# Tuning an antibody Fv against a sigma24-like protein

The target is a sigma24-like protein, a specialized sigma subunit of DNA-directed RNA polymerase. The site is a helical surface that mixes hydrophobic side chains with charged and polar ones.

Target sequence: MSLETEFLQQIEKHKGVIFKISKMYMDNKNDQEDLFQEIIYQAWKSYPSFQGKSLFSTWLYRVALNTSIVFLRSDKKKINTSDIELSTINKRVENNDVEQQQLELMYKAIQKLGAIDKALIFYYLEDYSGKEIAAQMGITEVNVRVKLTRAKQKLKTLINELITQQ

Starting antibody Fv: VH: QVQLVQSGAEVKKPGSSVKVSCKASGYTFDSYRISWVRQAPGQGLEYLGIIRPYFDRINYNEKFKGRVTITADKSTSTAYMELSSLRSEDTAVYYCARGGYLYFPYYGGLDVWGQGTMVTVSS VL: DVVMTQSPLSLPVTLGQPASISCRSSQSLVDDKGFTYLYWFQQRPGQSPRRLIYKVSNRDSGVPDRFSGSGSGTDFTLKISRVEAEDVGVYYCMQGVQFPYTFGQGTKLEIK

In silico complex, binder last:
Amino acid sequence: MSLETEFLQQIEKHKGVIFKISKMYMDNKNDQEDLFQEIIYQAWKSYPSFQGKSLFSTWLYRVALNTSIVFLRSDKKKINTSDIELSTINKRVENNDVEQQQLELMYKAIQKLGAIDKALIFYYLEDYSGKEIAAQMGITEVNVRVKLTRAKQKLKTLINELITQQ
Amino acid sequence: QVQLVQSGAEVKKPGSSVKVSCKASGYTFDSYRISWVRQAPGQGLEYLGIIRPYFDRINYNEKFKGRVTITADKSTSTAYMELSSLRSEDTAVYYCARGGYLYFPYYGGLDVWGQGTMVTVSS
Amino acid sequence: DVVMTQSPLSLPVTLGQPASISCRSSQSLVDDKGFTYLYWFQQRPGQSPRRLIYKVSNRDSGVPDRFSGSGSGTDFTLKISRVEAEDVGVYYCMQGVQFPYTFGQGTKLEIK
Repeated sequence: MSLETEFLQQIEKHKGVIFKISKMYMDNKNDQEDLFQEIIYQAWKSYPSFQGKSLFSTWLYRVALNTSIVFLRSDKKKINTSDIELSTINKRVENNDVEQQQLELMYKAIQKLGAIDKALIFYYLEDYSGKEIAAQMGITEVNVRVKLTRAKQKLKTLINELITQQ
Repeated sequence: QVQLVQSGAEVKKPGSSVKVSCKASGYTFDSYRISWVRQAPGQGLEYLGIIRPYFDRINYNEKFKGRVTITADKSTSTAYMELSSLRSEDTAVYYCARGGYLYFPYYGGLDVWGQGTMVTVSS
Repeated sequence: DVVMTQSPLSLPVTLGQPASISCRSSQSLVDDKGFTYLYWFQQRPGQSPRRLIYKVSNRDSGVPDRFSGSGSGTDFTLKISRVEAEDVGVYYCMQGVQFPYTFGQGTKLEIK
């Protein structure tokens, strides 16, 4: 089995989470797709040096979040697309409108957080322990507890503001 | 095994429309793009458009300017291409083909093709 | 649109002899990450196209090693080291760098 085939099989198992990260960092579908593809590219570029010292998912999420932080702060996302939203042709599908509206509000609130707070919230929502988050982000467990508490409170405030504006 | 199975041949009158289906099996449908390509009798290959099911994104060749509609149904792993306002020069074999994994260019595109659907437009 | 030009358009070949098909693009097929989006397809009579080569020189699984691809930038070549009867058909190059993706005109390979 080629190294490429092995990598793509692993990405297939985790693509949903990579997409979730992309939605947390970018506010439109084109930028979300661009970030998604950049994450896969950066992960592929560093995959030969991944030696299985951690779970593939743990390694991948670090790559994804680091890539997203850099992407948000840089002009790499400025790759121009002339088409603004061609997917609207397929928009009238059955869905759970209440659940989708709540999920959309959550993403809108997360998108307003700073880049580091987004990463803290991601790990929290993925049920990482404070110890695991500290290891992933290179900070102390005490710092994780303080920063995460603040990030959760800021997120709650942002959600409430968005509900009031709706 | 990876397969794309298309709907059967159609004979249509000018001004009508045709909808061709492409049923995928043997792989995760939404992880690959589906391209639509046609070939008029004795002619070369021409792109109509691409759907990216995972992102709900579509690119259309502007040559067909609003006559082509491409859709996908993830629950049935089926892509569709509809061509409206048919003309005699739309007579061709229409193919669906699987593209690159989540648009990862390293993997490449159009690695699996459907069997083709002949659409004949005549009065 | 990127224009893909194949040469020759008709290629009669004696069985067992080499064949070579040229493909030239109107612009570079290399992206900003260094990937080159050039593909070769074979269409046997009455069949769907089949991919032979991706990314210039990589053979797909099941493609005989007598097929090889080469080239860079805008100039690409498909070679068949020793033509067999089953190689009869039309060969297409395709670029995948700029949508709409485009094919060459096709090269019809025939046995003399």

HC and LC mark the binder's heavy and light chains, each numbered sequentially instead of by an antibody scheme. All structures and binding effects here are computed, not measured. Each step makes several substitutions in the template, meaning the best design so far, and is compared with it.

## Step 1: HC S31G and HC Y103V

The predicted affinity of the S31G/Y103V variant comes out far behind the template's. In the template, HC Ser31 hydrogen-bonds to target Glu12 and Lys15, while HC Tyr103 rests against target Glu33 and Gln37. The variant cannot be placed reliably, so its contacts are unknown. Losing the serine hydroxyl, the large ring or both may be responsible. The template stays.

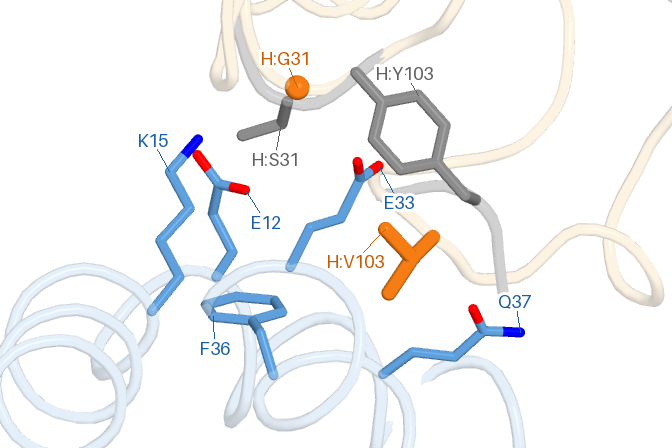
HC Y103V and HC S31G, with old side chains in gray, new ones in orange, and target Glu12, Lys15, Glu33 and Gln37 in blue. Each close-up shows one of several predicted models, with close polar atoms joined by dashes; the discussion ignores those that don't recur across predictions.

## Step 2: HC F55G, HC F104I and HC Y106L

With these substitutions, predicted binding goes down sharply. HC Phe55 normally covers target Phe19, Glu33 and Phe36. HC Phe104 meets target Leu8, Ile40 and Trp44, and HC Tyr106 also touches that tryptophan. No dependable pose emerges, plausibly because smaller residues cannot replace the broad surfaces of the rings. None is kept.

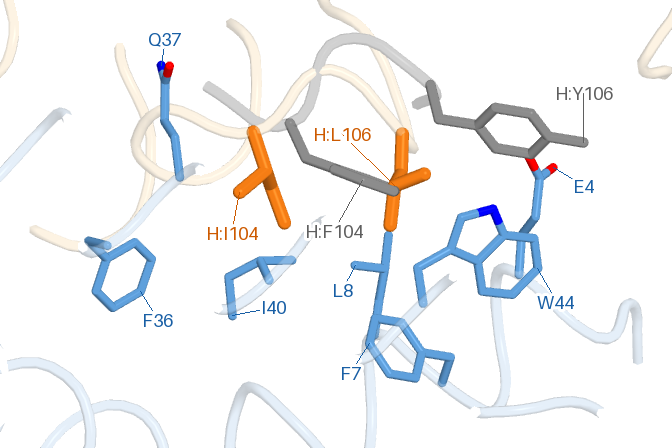
HC F104I and HC Y106L with target Leu8, Ile40 and Trp44.

## Step 3: HC F55K and HC R57Y

Once F55K and R57Y are made, the binder is expected to grip far more loosely than the template does. HC Arg57 had supplied a hydrogen bond to target Asn30 and a salt bridge to target Glu33. The new arrangement is uncertain, but tyrosine cannot form that bridge, and lysine probably suits the target's phenylalanines poorly. The template is unchanged.

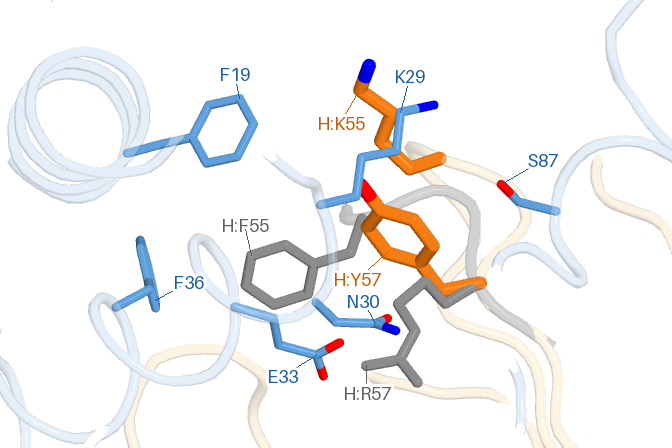
HC R57Y and HC F55K laid onto the template's pose, with target Phe19, Asn30, Glu33 and Phe36.

## Step 4: HC D30T, HC Y54F and HC R57N

For this binder, these substitutions help predicted binding. HC Thr30 hydrogen-bonds to target Lys15 where aspartate formed a salt bridge. HC Phe54 gives up the tyrosine's hydrogen bond to that lysine's backbone but still lies against target Lys15, Phe19 and Phe36. HC Asn57 keeps the bond to target Asn30 and swaps the Glu33 salt bridge for a hydrogen bond.

Elsewhere, the HC Asp56 backbone gains a hydrogen bond to target Lys29, HC Phe104 reaches target Glu4, and HC Thr28 loses its packing against target Glu12. A compact amide may let the loop settle better, though no single substitution can take the credit. This variant becomes the template.

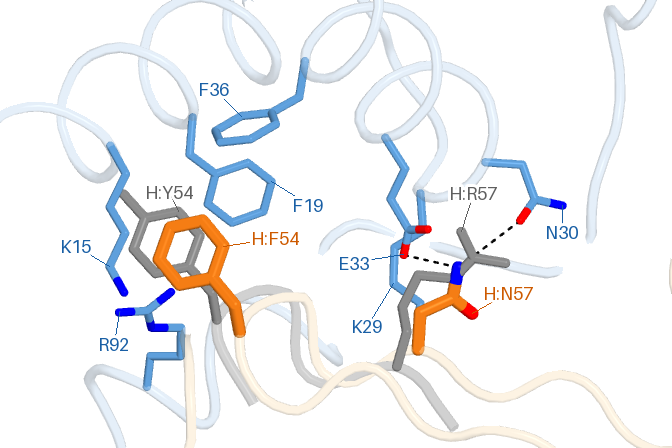
HC Y54F and HC R57N with target Lys15, Phe19, Asn30, Glu33 and Phe36.

## Step 5: HC Y101N and HC P105W

The computed verdict on Y101N/P105W is that it makes little difference. HC Tyr101 touches target Leu8 and hydrogen-bonds to target Glu12, whereas asparagine finds no lasting partner. Conversely, HC Pro105 has no stable contact, while tryptophan leans on target Gln37 and Tyr41. The loss and gain may cancel. The step 4 template stays.

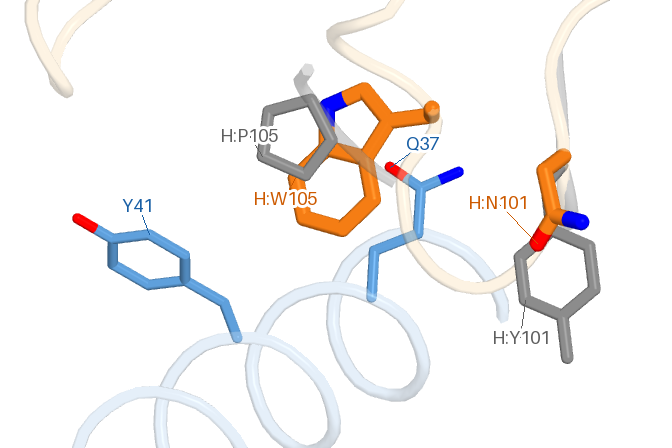
HC P105W and HC Y101N, with the template laid onto the new pose beside target Gln37 and Tyr41.

## Step 6: HC D56N and LC F35Y

Set against the template, this variant's predicted affinity comes out behind. HC Asn56 only grazes target Lys29, losing the backbone hydrogen bond, while LC Tyr35 meets target Tyr41 as phenylalanine did. Removing a negative charge near lysine is a plausible cause, but it is not isolated. Both substitutions are dropped.

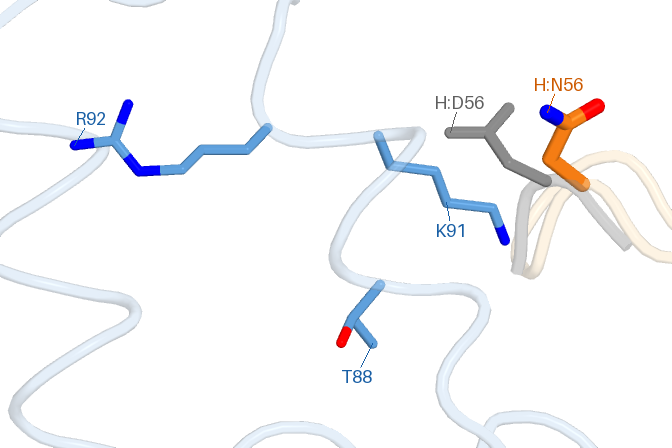
HC D56N with target Thr88, Lys91 and Arg92.

## Step 7: HC D56Y and LC K33M

Modelled binding falls steeply with D56Y and K33M. In the template, LC Lys33 forms a salt bridge with target Glu38 and lies along target Tyr41, and HC Asp56 bonds to target Lys29. The variant has no trustworthy pose. Methionine offers similar length without charge, so the missing bridge may contribute. The template stays.

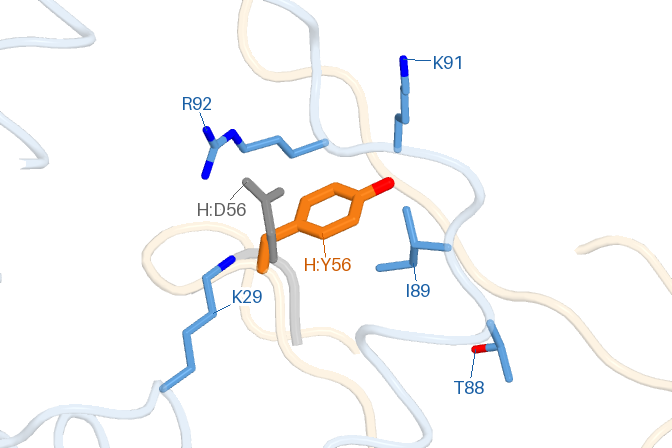
HC D56Y with target Lys29, Thr88, Lys91 and Arg92.

## Step 8: HC T30Q and LC K33F

With T30Q and K33F in place, the binder is predicted to hold the target much more loosely. Its contacts cannot be assigned. Phenylalanine cannot pair with the charge of target Glu38, and glutamine may be too long to reproduce threonine's bond to target Lys15. Neither is carried forward.

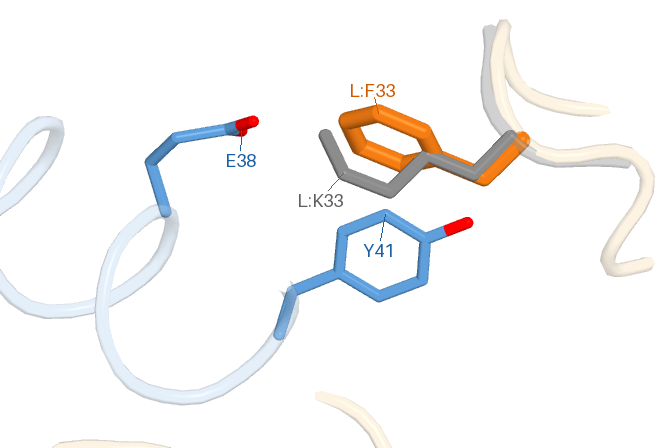
LC K33F laid onto the template's pose, with target Glu38 and Tyr41.

## Step 9: HC T30H, HC F54Y and HC F55L

This combination greatly hinders predicted binding. It alters residues that contact target Lys15, Phe19, Glu33 and Phe36, and no convincing complex results. Tyrosine at HC position 54 was accommodated in the starting design, so suspicion falls more on the bulky histidine or the loss of the HC Phe55 ring. The template is retained.

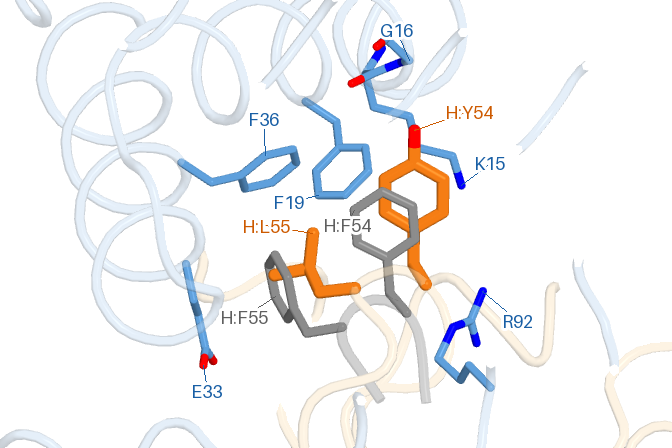
HC F54Y and HC F55L with target Lys15, Phe19, Glu33 and Phe36.

## Step 10: HC S31T and LC F35R

The prediction for S31T/F35R is beneficial. HC Thr31 loses serine's hydrogen bonds to target Glu12 and Lys15 and merely brushes the lysine, which also loses its bond to HC Thr30. LC Arg35 hardly reaches target Tyr41, where phenylalanine had packed. These contacts do not explain the gain. The variant becomes the template.

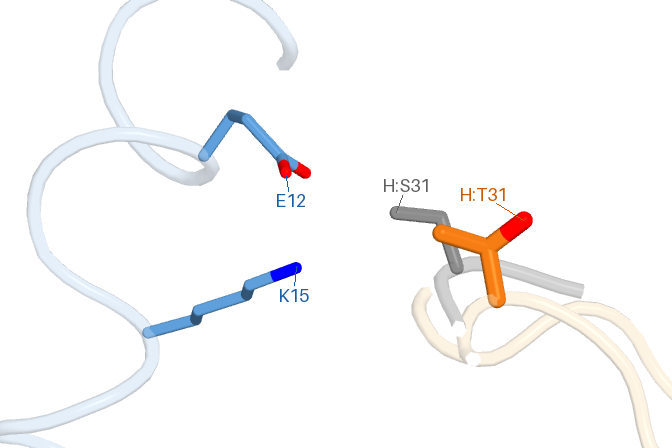
HC S31T with target Glu12 and Lys15.

## Step 11: HC F54G, HC Y103G and HC Y107N

The computed affinity of this variant lands far behind the template's. HC Tyr103 sits differently in this template than at the start, nestling among target Leu8, Ile11, Glu12, Lys15, Phe36 and Ile40 and hydrogen-bonding to Glu12. HC Phe54 covers target Lys15, Phe19 and Phe36, whereas HC Tyr107 only skims target Glu4. The variant's placement is unresolved, but the glycines probably cost most by removing well-packed rings. The template stays.

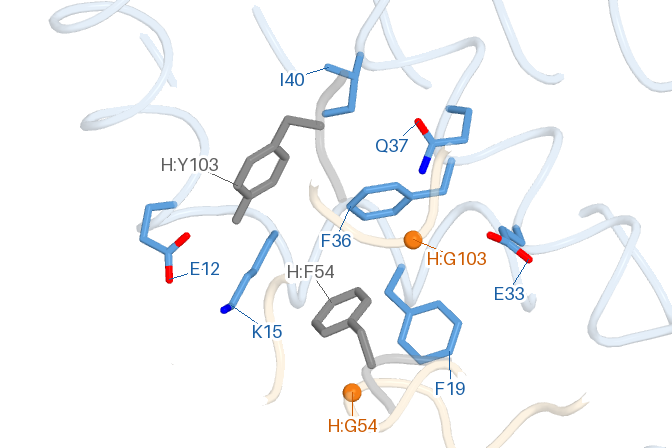
HC Y103G and HC F54G laid onto the template's pose, with target Glu12, Lys15, Phe19, Phe36 and Ile40.

## Step 12: HC T31S and HC R52N

With T31S and R52N, predicted binding goes up. The restored HC Ser31 has only glancing contact with target Lys15, like threonine. HC Asn52 stays against target Glu33, replacing arginine's salt bridge with a hydrogen bond.

Nearby, HC Phe55 gains contact with target Gln32, HC Asp56 forms a salt bridge with target Lys29, and HC Asn59 hydrogen-bonds to target Asn30. This suggests that a shorter side chain lets the CDR-H2 loop fit more closely, although R52N is not tested alone. Both substitutions enter the template.

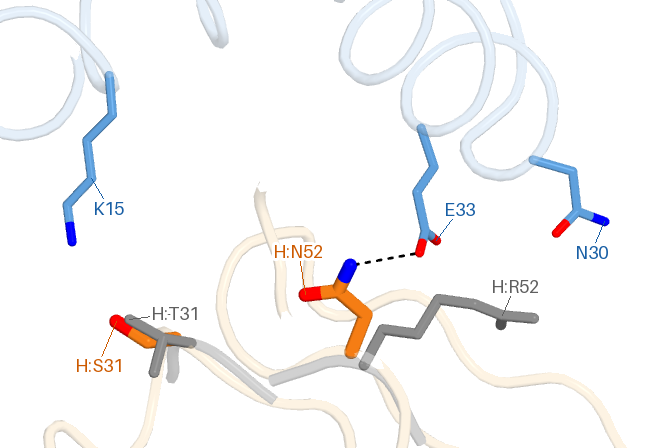
HC R52N and HC T31S with target Lys15, Asn30 and Glu33.

## Step 13: HC F55S, HC L102A and LC V56A

Once these substitutions are made, the expected grip is far weaker. In the template, HC Phe55 spans target Phe19, Gln32, Glu33 and Phe36. HC Leu102 also touches Phe36 and bonds through its own backbone to target Gln37, while LC Val56 has no persistent target contact. The variant yields no reliable geometry, perhaps because it uncovers target Phe36. The template stays.

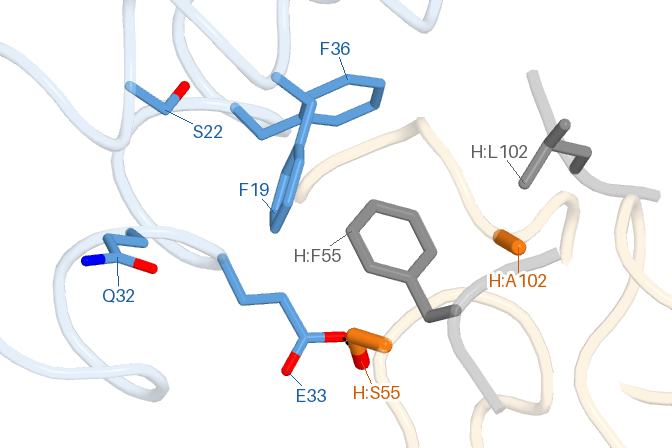
HC F55S and HC L102A with target Phe19, Gln32, Glu33 and Phe36.

## Step 14: HC L102A, LC K33L and LC Y101P

These substitutions severely hinder modelled binding. Alanine shortens the side chain that met target Phe36, and leucine removes the charge that paired with target Glu38. LC Tyr101 makes no consistent target contact, though proline could distort its loop. With the new pose uncertain, these explanations remain inferences. None of the substitutions is kept.

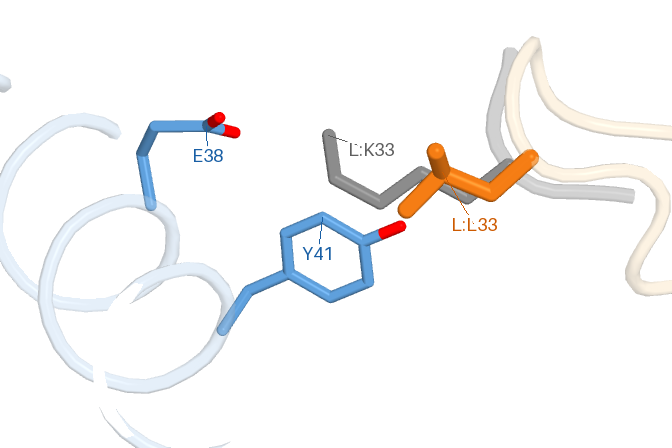
LC K33L laid onto the template's pose, with target Glu38 and Tyr41.

## The resulting design

The best design overall comes from step 12, with a confidently modelled interface and predicted binding far better than the start's. It carries HC D30T, R52N, Y54F and R57N, plus LC F35R.

Final sequence: VH: QVQLVQSGAEVKKPGSSVKVSCKASGYTFTSYRISWVRQAPGQGLEYLGIINPFFDNINYNEKFKGRVTITADKSTSTAYMELSSLRSEDTAVYYCARGGYLYFPYYGGLDVWGQGTMVTVSS VL: DVVMTQSPLSLPVTLGQPASISCRSSQSLVDDKGRTYLYWFQQRPGQSPRRLIYKVSNRDSGVPDRFSGSGSGTDFTLKISRVEAEDVGVYYCMQGVQFPYTFGQGTKLEIK

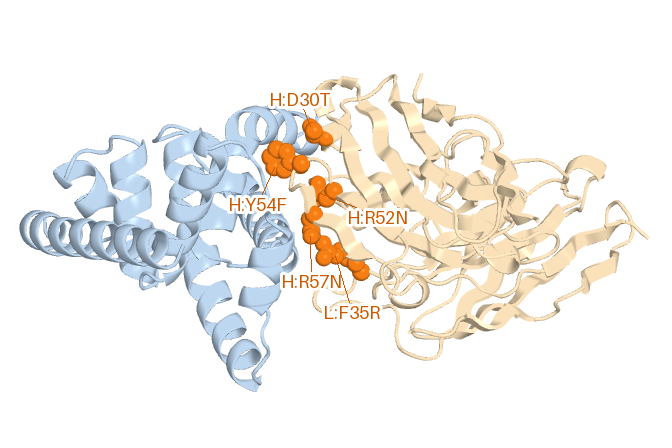
The whole final complex, with the target pale blue, the binder pale orange and side chains that differ from the start as orange spheres.

## What this target wants

The predictions favor large hydrophobic side chains over the target's nonpolar patch. HC Phe54 and Phe55 cover target Phe19 and Phe36, with HC Leu102 alongside. HC Tyr103 and Phe104 cover target Leu8 and Ile40, and the tyrosine also hydrogen-bonds to target Glu12.

Around that patch, they favor compact hydrogen-bonding residues, HC Asn52, Asn57 and Asn59, facing target Asn30 and Glu33. Complementary charges complete the interface: HC Arg33 with target Glu33, HC Asp56 with target Lys29, and LC Lys33 with target Glu38. Not every salt bridge needs preserving, since variants replacing arginine with asparagine at HC positions 52 and 57 have better predicted binding.

The predictions argue against shrinking the central aromatics or HC Leu102, and against neutralizing LC Lys33 or HC Asp56. Because substitutions always come in groups, the evidence is strongest where a pattern repeats: every variant replacing HC Phe55 or LC Lys33 is predicted to bind far worse.